Mutations in a nanobody directed at a cyanobacterial protein

The target was a restriction endonuclease domain-containing protein from Cyanobacteriota, possibly a single domain of it. Its site was a largely nonpolar helical surface flanked by strands bearing aromatic residues.

Target sequence: MTQSPLCQYLSQWAKLEPQRCRQRNSRSFEVIYQGDWYSVADYPGSHGMIIAAVLDSCQQRQISCSFEYVPQSLDTPDKLQISCQSDRVIQHQDPEILTKIPEFLLEQYLIALKENQTVAQCS

Starting nanobody (VHH) sequence: QVQLQESGGGLVQAGGSLRLSCAASGIPILFFNVAWYRQTPGKQRERIAIINTDGRINYVDSVKGRFTISRDDAKNTMYLQMNSLIPEDTAVYYCNLALYPGKKTPEFWGRGTQVTVSS

Predicted starting complex, target first:
Amino acid sequence: MTQSPLCQYLSQWAKLEPQRCRQRNSRSFEVIYQGDWYSVADYPGSHGMIIAAVLDSCQQRQISCSFEYVPQSLDTPDKLQISCQSDRVIQHQDPEILTKIPEFLLEQYLIALKENQTVAQCS
Amino acid sequence: QVQLQESGGGLVQAGGSLRLSCAASGIPILFFNVAWYRQTPGKQRERIAIINTDGRINYVDSVKGRFTISRDDAKNTMYLQMNSLIPEDTAVYYCNLALYPGKKTPEFWGRGTQVTVSS
Repeated sequence: MTQSPLCQYLSQWAKLEPQRCRQRNSRSFEVIYQGDWYSVADYPGSHGMIIAAVLDSCQQRQISCSFEYVPQSLDTPDKLQISCQSDRVIQHQDPEILTKIPEFLLEQYLIALKENQTVAQCS
Repeated sequence: QVQLQESGGGLVQAGGSLRLSCAASGIPILFFNVAWYRQTPGKQRERIAIINTDGRINYVDSVKGRFTISRDDAKNTMYLQMNSLIPEDTAVYYCNLALYPGKKTPEFWGRGTQVTVSS
């Protein structure tokens, strides 16, 4: 019933860019990478494909995307920085923060995509 | 934006050791199989070691027992420890990230680093 955050972002992507992301049901999607479609879902085996598809989309749209993970010393939360057009820093004490990179990256891409649509409308 | 950067290559005497590193930027290696390839002039690039996302490791026979592949997902870096080097190990070594090695799926390559083993 309740979609995971990654599935919620994939659903948003399919609505905003149906030429790059399609929804098959609440948990199953397709993404485009270098001209070919690939089935994905929210499970570890799909996460690399989702990341690659987002980065491919960034490259084709000339959206600058970067990530940096900075492990910290004892008792200091690790820092994950993910940027698509604007810088965002995520600091978490979550020991599994690296596994959440797919949803964080897709979130940042969707924010950048929406910003570009707003700017194009105003221009 | 995705960049793989090898280091640690160079000239070494037979019987010596080298440790190659490959730092990735713009993509988290955690979600990919990591591999090392090598290529000598006039020959096709050969995968010599691979470590999968689930931790399974495979080597070609010519390097088994002498080379060790490893990954550090938190540092976004992969390594190849090369011991007991012989002149036949002379090649350009490339790091590789792939979802499914040898298939038309997302794959990324380093620029290569020269390893030369003199007798």

All structures were modelled, so every binding effect is a prediction and not a measurement. Residues are numbered sequentially along each chain, not by an antibody scheme, and all mutations were in the binder.

Initially, binder CDR1 lay across target Ile51, with binder Phe31 also meeting target His47, Thr99, Ile101 and Pro102. CDR3 covered target Tyr33, Tyr38, Gly48, Met49 and Ala52. Each trial was built on and compared with the best design so far, termed the template.

Trial 1. With p.Leu30Lys + p.Lys104Ser + p.Thr105Ala, predicted binding improved. In CDR1, Lys30 kept leucine's contact with target Leu98 and added Thr99, plausibly through its long aliphatic stem. In CDR3, Ala105 rested on target Tyr33, whereas threonine had only grazed Tyr38. These gains apparently outweighed two losses: the backbone hydrogen bond from position 104 to target Tyr38, and binder Ile27's contact with target Ile51. This variant became the template.

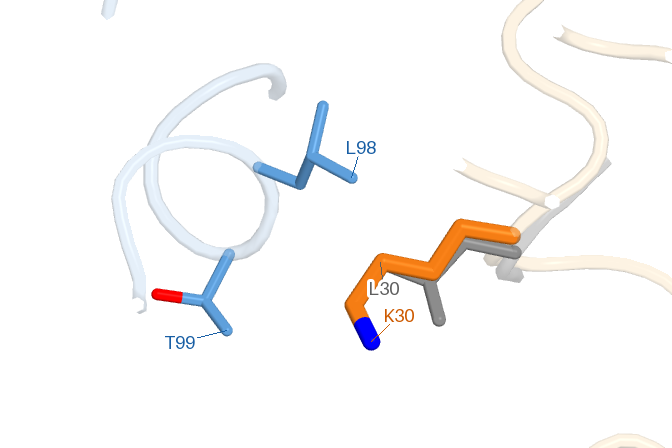
The p.Leu30Lys mutation, with the old side chain in gray, the new in orange, and target Leu98 and Thr99 in blue. Dashes in these pictures mark polar contacts in a single prediction; the description keeps to bonds found in a majority of the models.

Trial 2. Swapping in p.Lys30Ile + p.Ala105Val + p.Pro106Leu left a weaker predicted binder. Binder Ile30 lost target Thr99, and binder Phe31 lost target Ile101. In CDR3, Val105 added target Tyr38, while Leu106 touched the same target residues as proline: Tyr33, Met49 and Ala52. The extra CDR3 bulk seemingly did not offset the CDR1 losses.

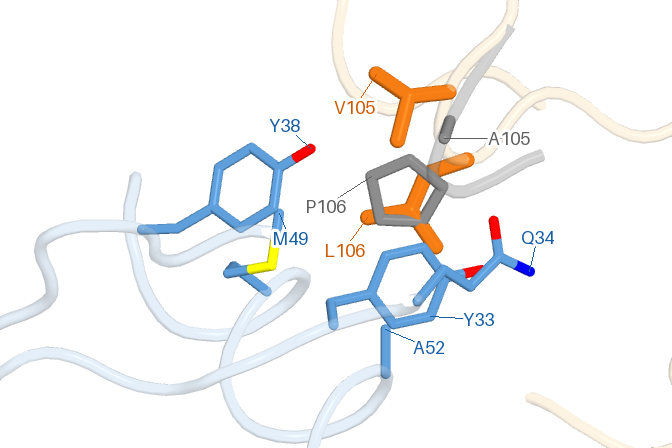
The p.Pro106Leu and p.Ala105Val mutations beside target Tyr33, Tyr38, Met49 and Ala52.

Trial 3. For p.Phe31Leu + p.Asn58Asp + p.Pro106Phe, computed binding deteriorated sharply relative to the template, and the variant could not be placed reliably. Asn58 in CDR2 had made no stable contact, so likelier causes were removal of the aromatic ring at 31 or crowding by the new ring at 106.

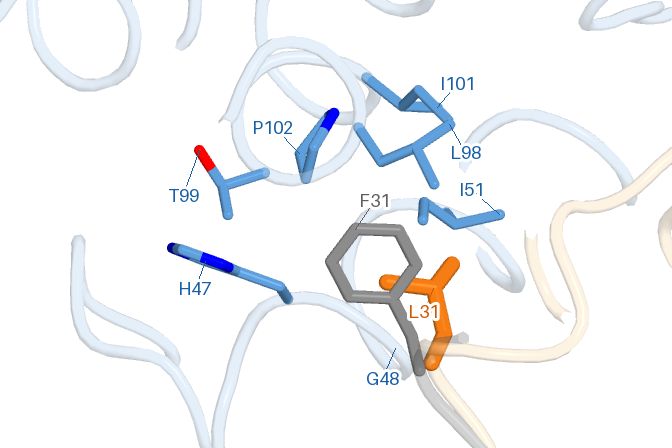
The p.Phe31Leu mutation overlaid on the template's pose, with target His47, Ile51, Ile101 and Pro102.

Trial 4. With p.Pro28Val + p.Phe31Ile + p.Leu99Ala, predicted binding suffered greatly, and no dependable complex emerged. Binder Pro28 had sat against target Ile51, Phe67 and Ile101, and binder Leu99 against target Gly48 and Met49. All three replacements were nonpolar, suggesting that hydrophobicity could not substitute for shape and size.

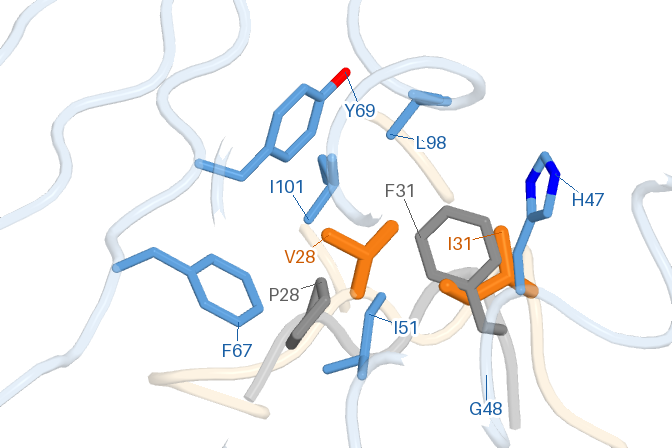
The p.Phe31Ile and p.Pro28Val mutations near target His47, Ile51, Phe67 and Ile101.

Trial 5. Introducing p.Gly26Phe + p.Ile27Gln + p.Phe31Asp gave a much weaker predicted binder of uncertain orientation. Binder Ile27 had touched target Leu55, and binder Phe31 had occupied mostly nonpolar surroundings. Burying an amide and a carboxylate there would probably be costly, although the ring at 26 may also have contributed.

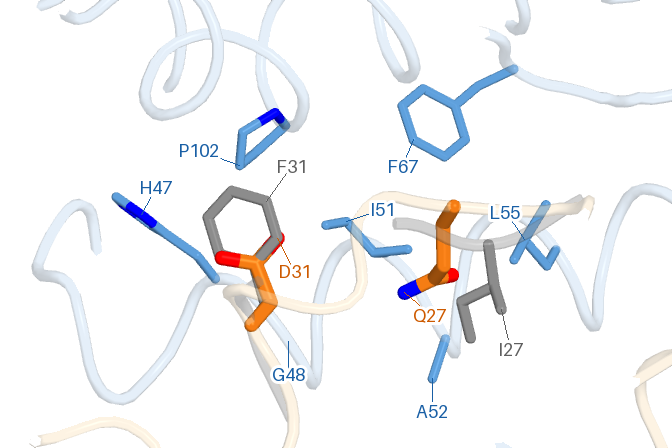
The p.Phe31Asp and p.Ile27Gln mutations overlaid on the template's pose, with target His47, Ile51, Leu55 and Pro102.

Trial 6. For p.Lys30Met + p.Ala105Ser + p.Pro106Leu, modelled binding fell far below the template's, and new contacts could not be assigned. The mutations removed a charge beside target Leu98 and Thr99, added a hydroxyl beside target Tyr33 and enlarged binder position 106. Their effects were inseparable.

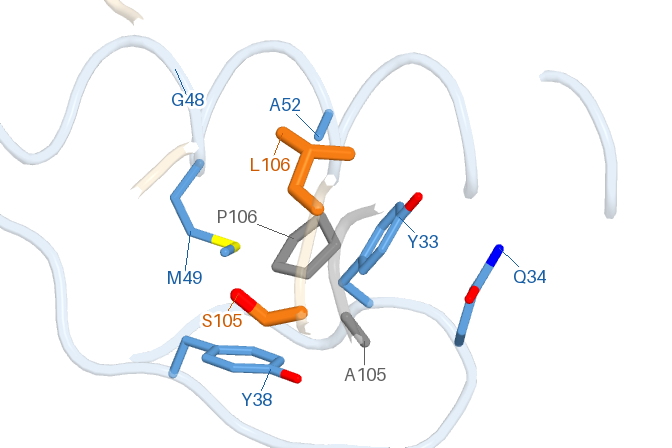
The p.Pro106Leu and p.Ala105Ser mutations beside target Tyr33, Tyr38, Met49 and Ala52.

Trial 7. With p.Ile57Thr + p.Lys103Arg + p.Pro106Leu, predicted binding suffered severely, and the binder had no reliable placement. Neither Ile57 in CDR2 nor Lys103 in CDR3 had consistently touched the target. Suspicion therefore fell on Leu106, longer and less constrained than proline, though indirect effects of the other two remained possible.

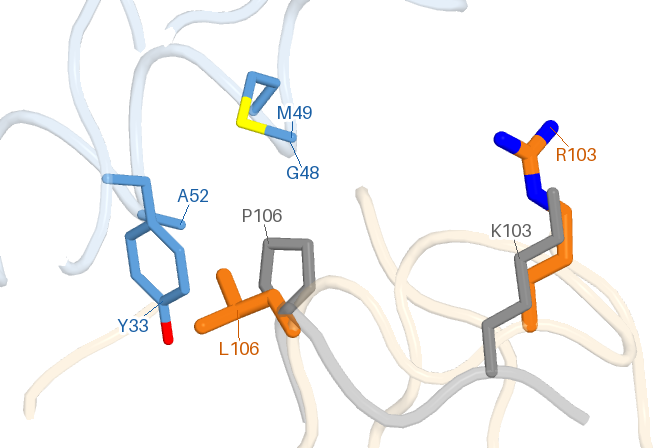
The p.Pro106Leu and p.Lys103Arg mutations overlaid on the template's pose, with target Tyr33, Met49 and Ala52.

Trial 8. Swapping in p.Pro28Trp alone left a far weaker predicted binder. In CDR1, Trp28 retained target Phe67 and Ile101 but lost Ile51, and neighbouring binder Ile27 came away from target Leu55. Binder Phe31 gained target Gly48, evidently too little to compensate. The bulky indole probably displaced a loop that compact, rigid proline had held close.

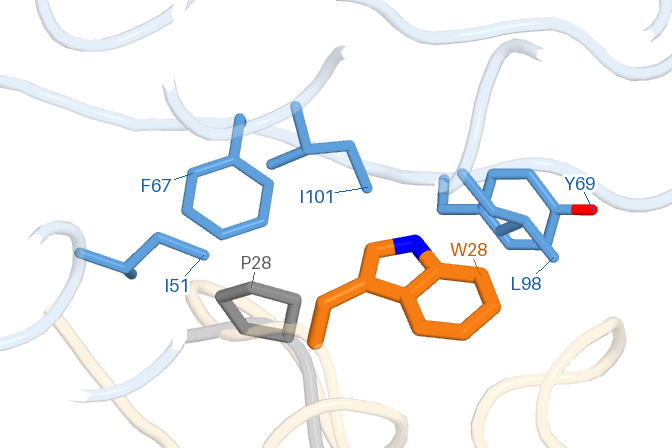
The p.Pro28Trp mutation among target Ile51, Phe67, Tyr69, Leu98 and Ile101.

Trial 9. For p.Gly26Asn + p.Phe31Ser + p.Pro106Leu, expected binding deteriorated greatly against the template, leaving the interface undefined. Binder Gly26 had only brushed target Leu55 and Phe67. A small, polar serine was unlikely to fill the space vacated by binder Phe31, and Leu106 may have compounded the loss.

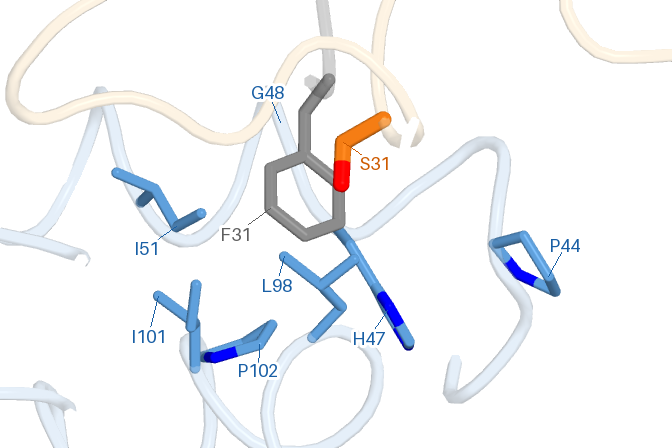
The p.Phe31Ser mutation among target His47, Ile51, Ile101 and Pro102.

Trial 10. With p.Pro28Val + p.Phe31Val + p.Ala105Met, computed binding suffered heavily, and no trustworthy arrangement was found. Valines replaced both CDR1 rings that had shared target Ile51 and Ile101, presumably loosening that cluster. The effect of the longer methionine near target Tyr33 could not be distinguished.

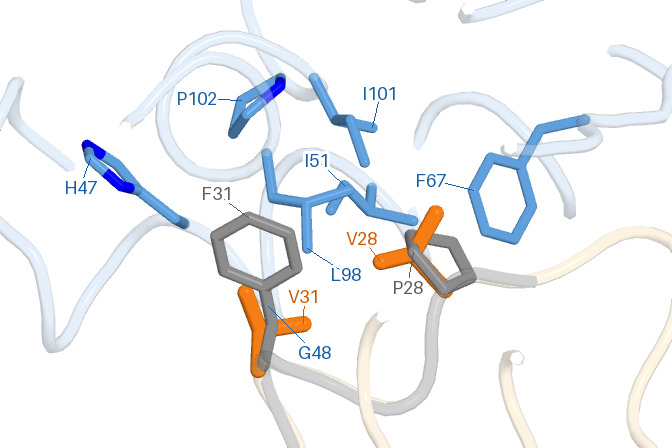
The p.Phe31Val and p.Pro28Val mutations overlaid on the template's pose, with target His47, Ile51, Phe67 and Ile101.

Trial 11. Introducing p.Phe31Trp alone produced a much weaker predicted binder with no well-defined position on the target. This isolated position 31 and showed that aromaticity was insufficient. The space bounded by target His47, Ile51, Ile101 and Pro102 appeared to fit a phenyl ring but not the larger indole.

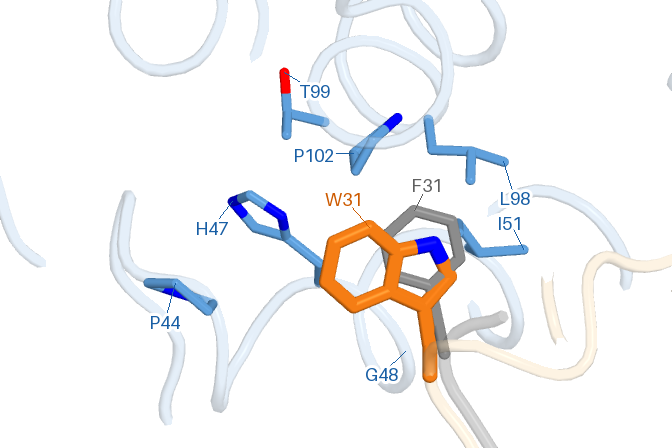
The p.Phe31Trp mutation among target His47, Ile51, Thr99 and Pro102.

Trial 12. For p.Leu99Val, predicted binding improved relative to the template. The shorter CDR3 side chain kept target Met49 and released Gly48. Binder Phe32 gained target Ile51 and binder Pro106 gained target Tyr38, while binder Ala105 left target Tyr33. Trimming position 99 may have let both loops settle more favourably. This variant became the template.

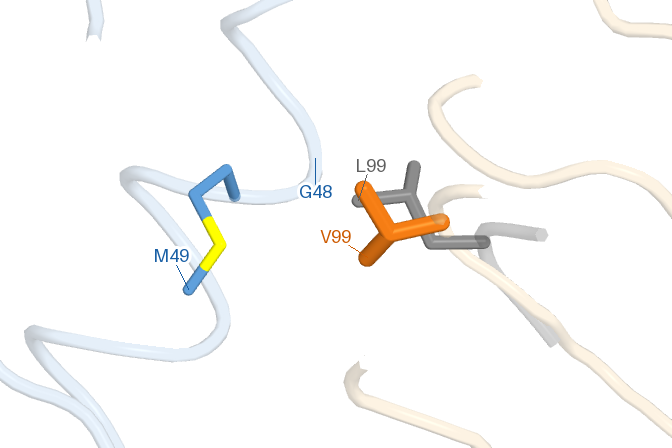
The p.Leu99Val mutation beside target Gly48 and Met49.

Trial 13. With p.Phe31Trp + p.Pro106Gln + p.Phe108Leu, modelled binding suffered greatly, and the bound geometry was uncertain. Trp31, already damaging alone, may have been sufficient cause. Glutamine also put a polar group where binder Pro106 had met target Tyr33, Tyr38, Met49 and Ala52. Binder Phe108 had merely skimmed target Tyr33.

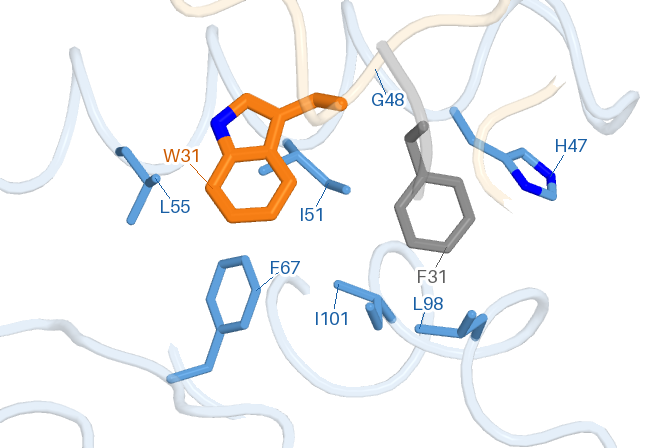
The p.Phe31Trp mutation with target His47, Ile51, Leu55, Phe67 and Ile101.

Trial 14. Swapping in p.Ile27Phe + p.Phe32Tyr + p.Tyr100His left a far weaker predicted binder whose contacts could not be trusted. In the template, binder Ile27 had touched target Leu55, binder Phe32 target Gly48 and Ile51, and binder Tyr100 target Tyr38. Added bulk at 27, a hydroxyl at 32 or a smaller, more polar ring at 100 could each have disturbed this packing.

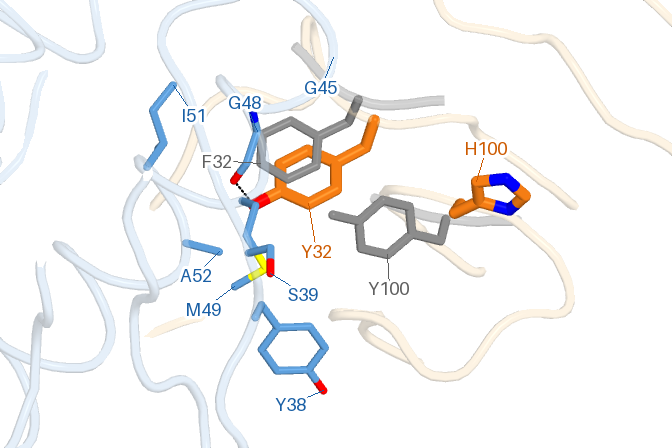
The p.Phe32Tyr and p.Tyr100His mutations near target Tyr38, Gly48, Met49 and Ile51.

Trial 15. For p.Gly26Ile + p.Ser104Lys + p.Pro106Val, computed binding improved over the template. In CDR1, Ile26 lay against target Leu55, which glycine had scarcely reached. In CDR3, the restored Lys104 formed a salt bridge with target Asp36, where serine had lacked a steady partner. Binder Val106 kept target Tyr33, Tyr38 and Met49 but lost Ala52. Framework Asn76 gained target Phe67, and binder Pro101 gained target Tyr38 and Met49 as binder Val99 relinquished the latter. The new packing and charge pair plausibly helped, but no mutation was isolated. All three were retained.

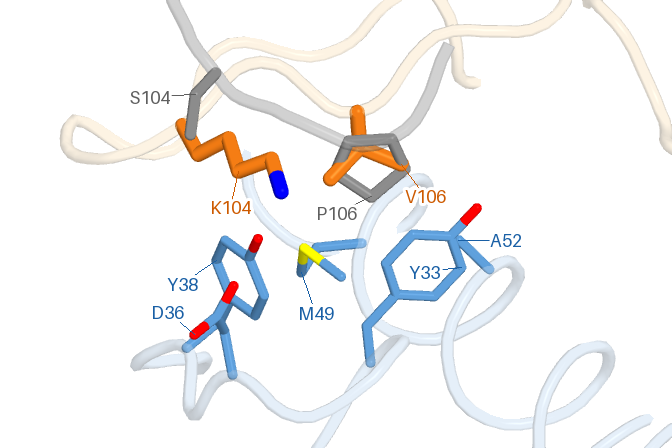
The p.Pro106Val and p.Ser104Lys mutations beside target Tyr33, Asp36, Tyr38, Met49 and Ala52.

The trial 15 design was the best overall, with predicted binding far better than at the start. Its net changes were p.Gly26Ile + p.Leu30Lys + p.Leu99Val + p.Thr105Ala + p.Pro106Val.

Final sequence: QVQLQESGGGLVQAGGSLRLSCAASIIPIKFFNVAWYRQTPGKQRERIAIINTDGRINYVDSVKGRFTISRDDAKNTMYLQMNSLIPEDTAVYYCNLAVYPGKKAVEFWGRGTQVTVSS

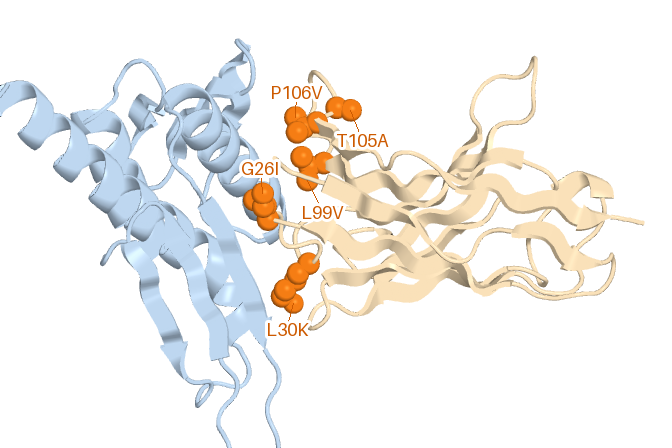
The final complex, with the target in pale blue, the binder in pale orange and side chains differing from the start as orange spheres.

In CDR1, the predictions favoured a closely fitted nonpolar core: Phe31 against target His47, Ile51, Thr99, Ile101 and Pro102, and Pro28 against target Ile51, Phe67 and Ile101. Around it, the best design placed isoleucines 26 and 27 on target Leu55, Lys30 along target Leu98 and Thr99, and Phe32 over target Gly48. In CDR3, they favoured compact valine at 99 and, on evidence from combined mutations only, valine at 106 against target Tyr33, Tyr38 and Met49, with lysine at 104 near target Asp36. The clearest substitutions to avoid were tryptophan at 28 or 31. Every other tested replacement of Phe31, and leucine, phenylalanine or glutamine at 106, also accompanied weaker predicted binding, though always alongside other mutations.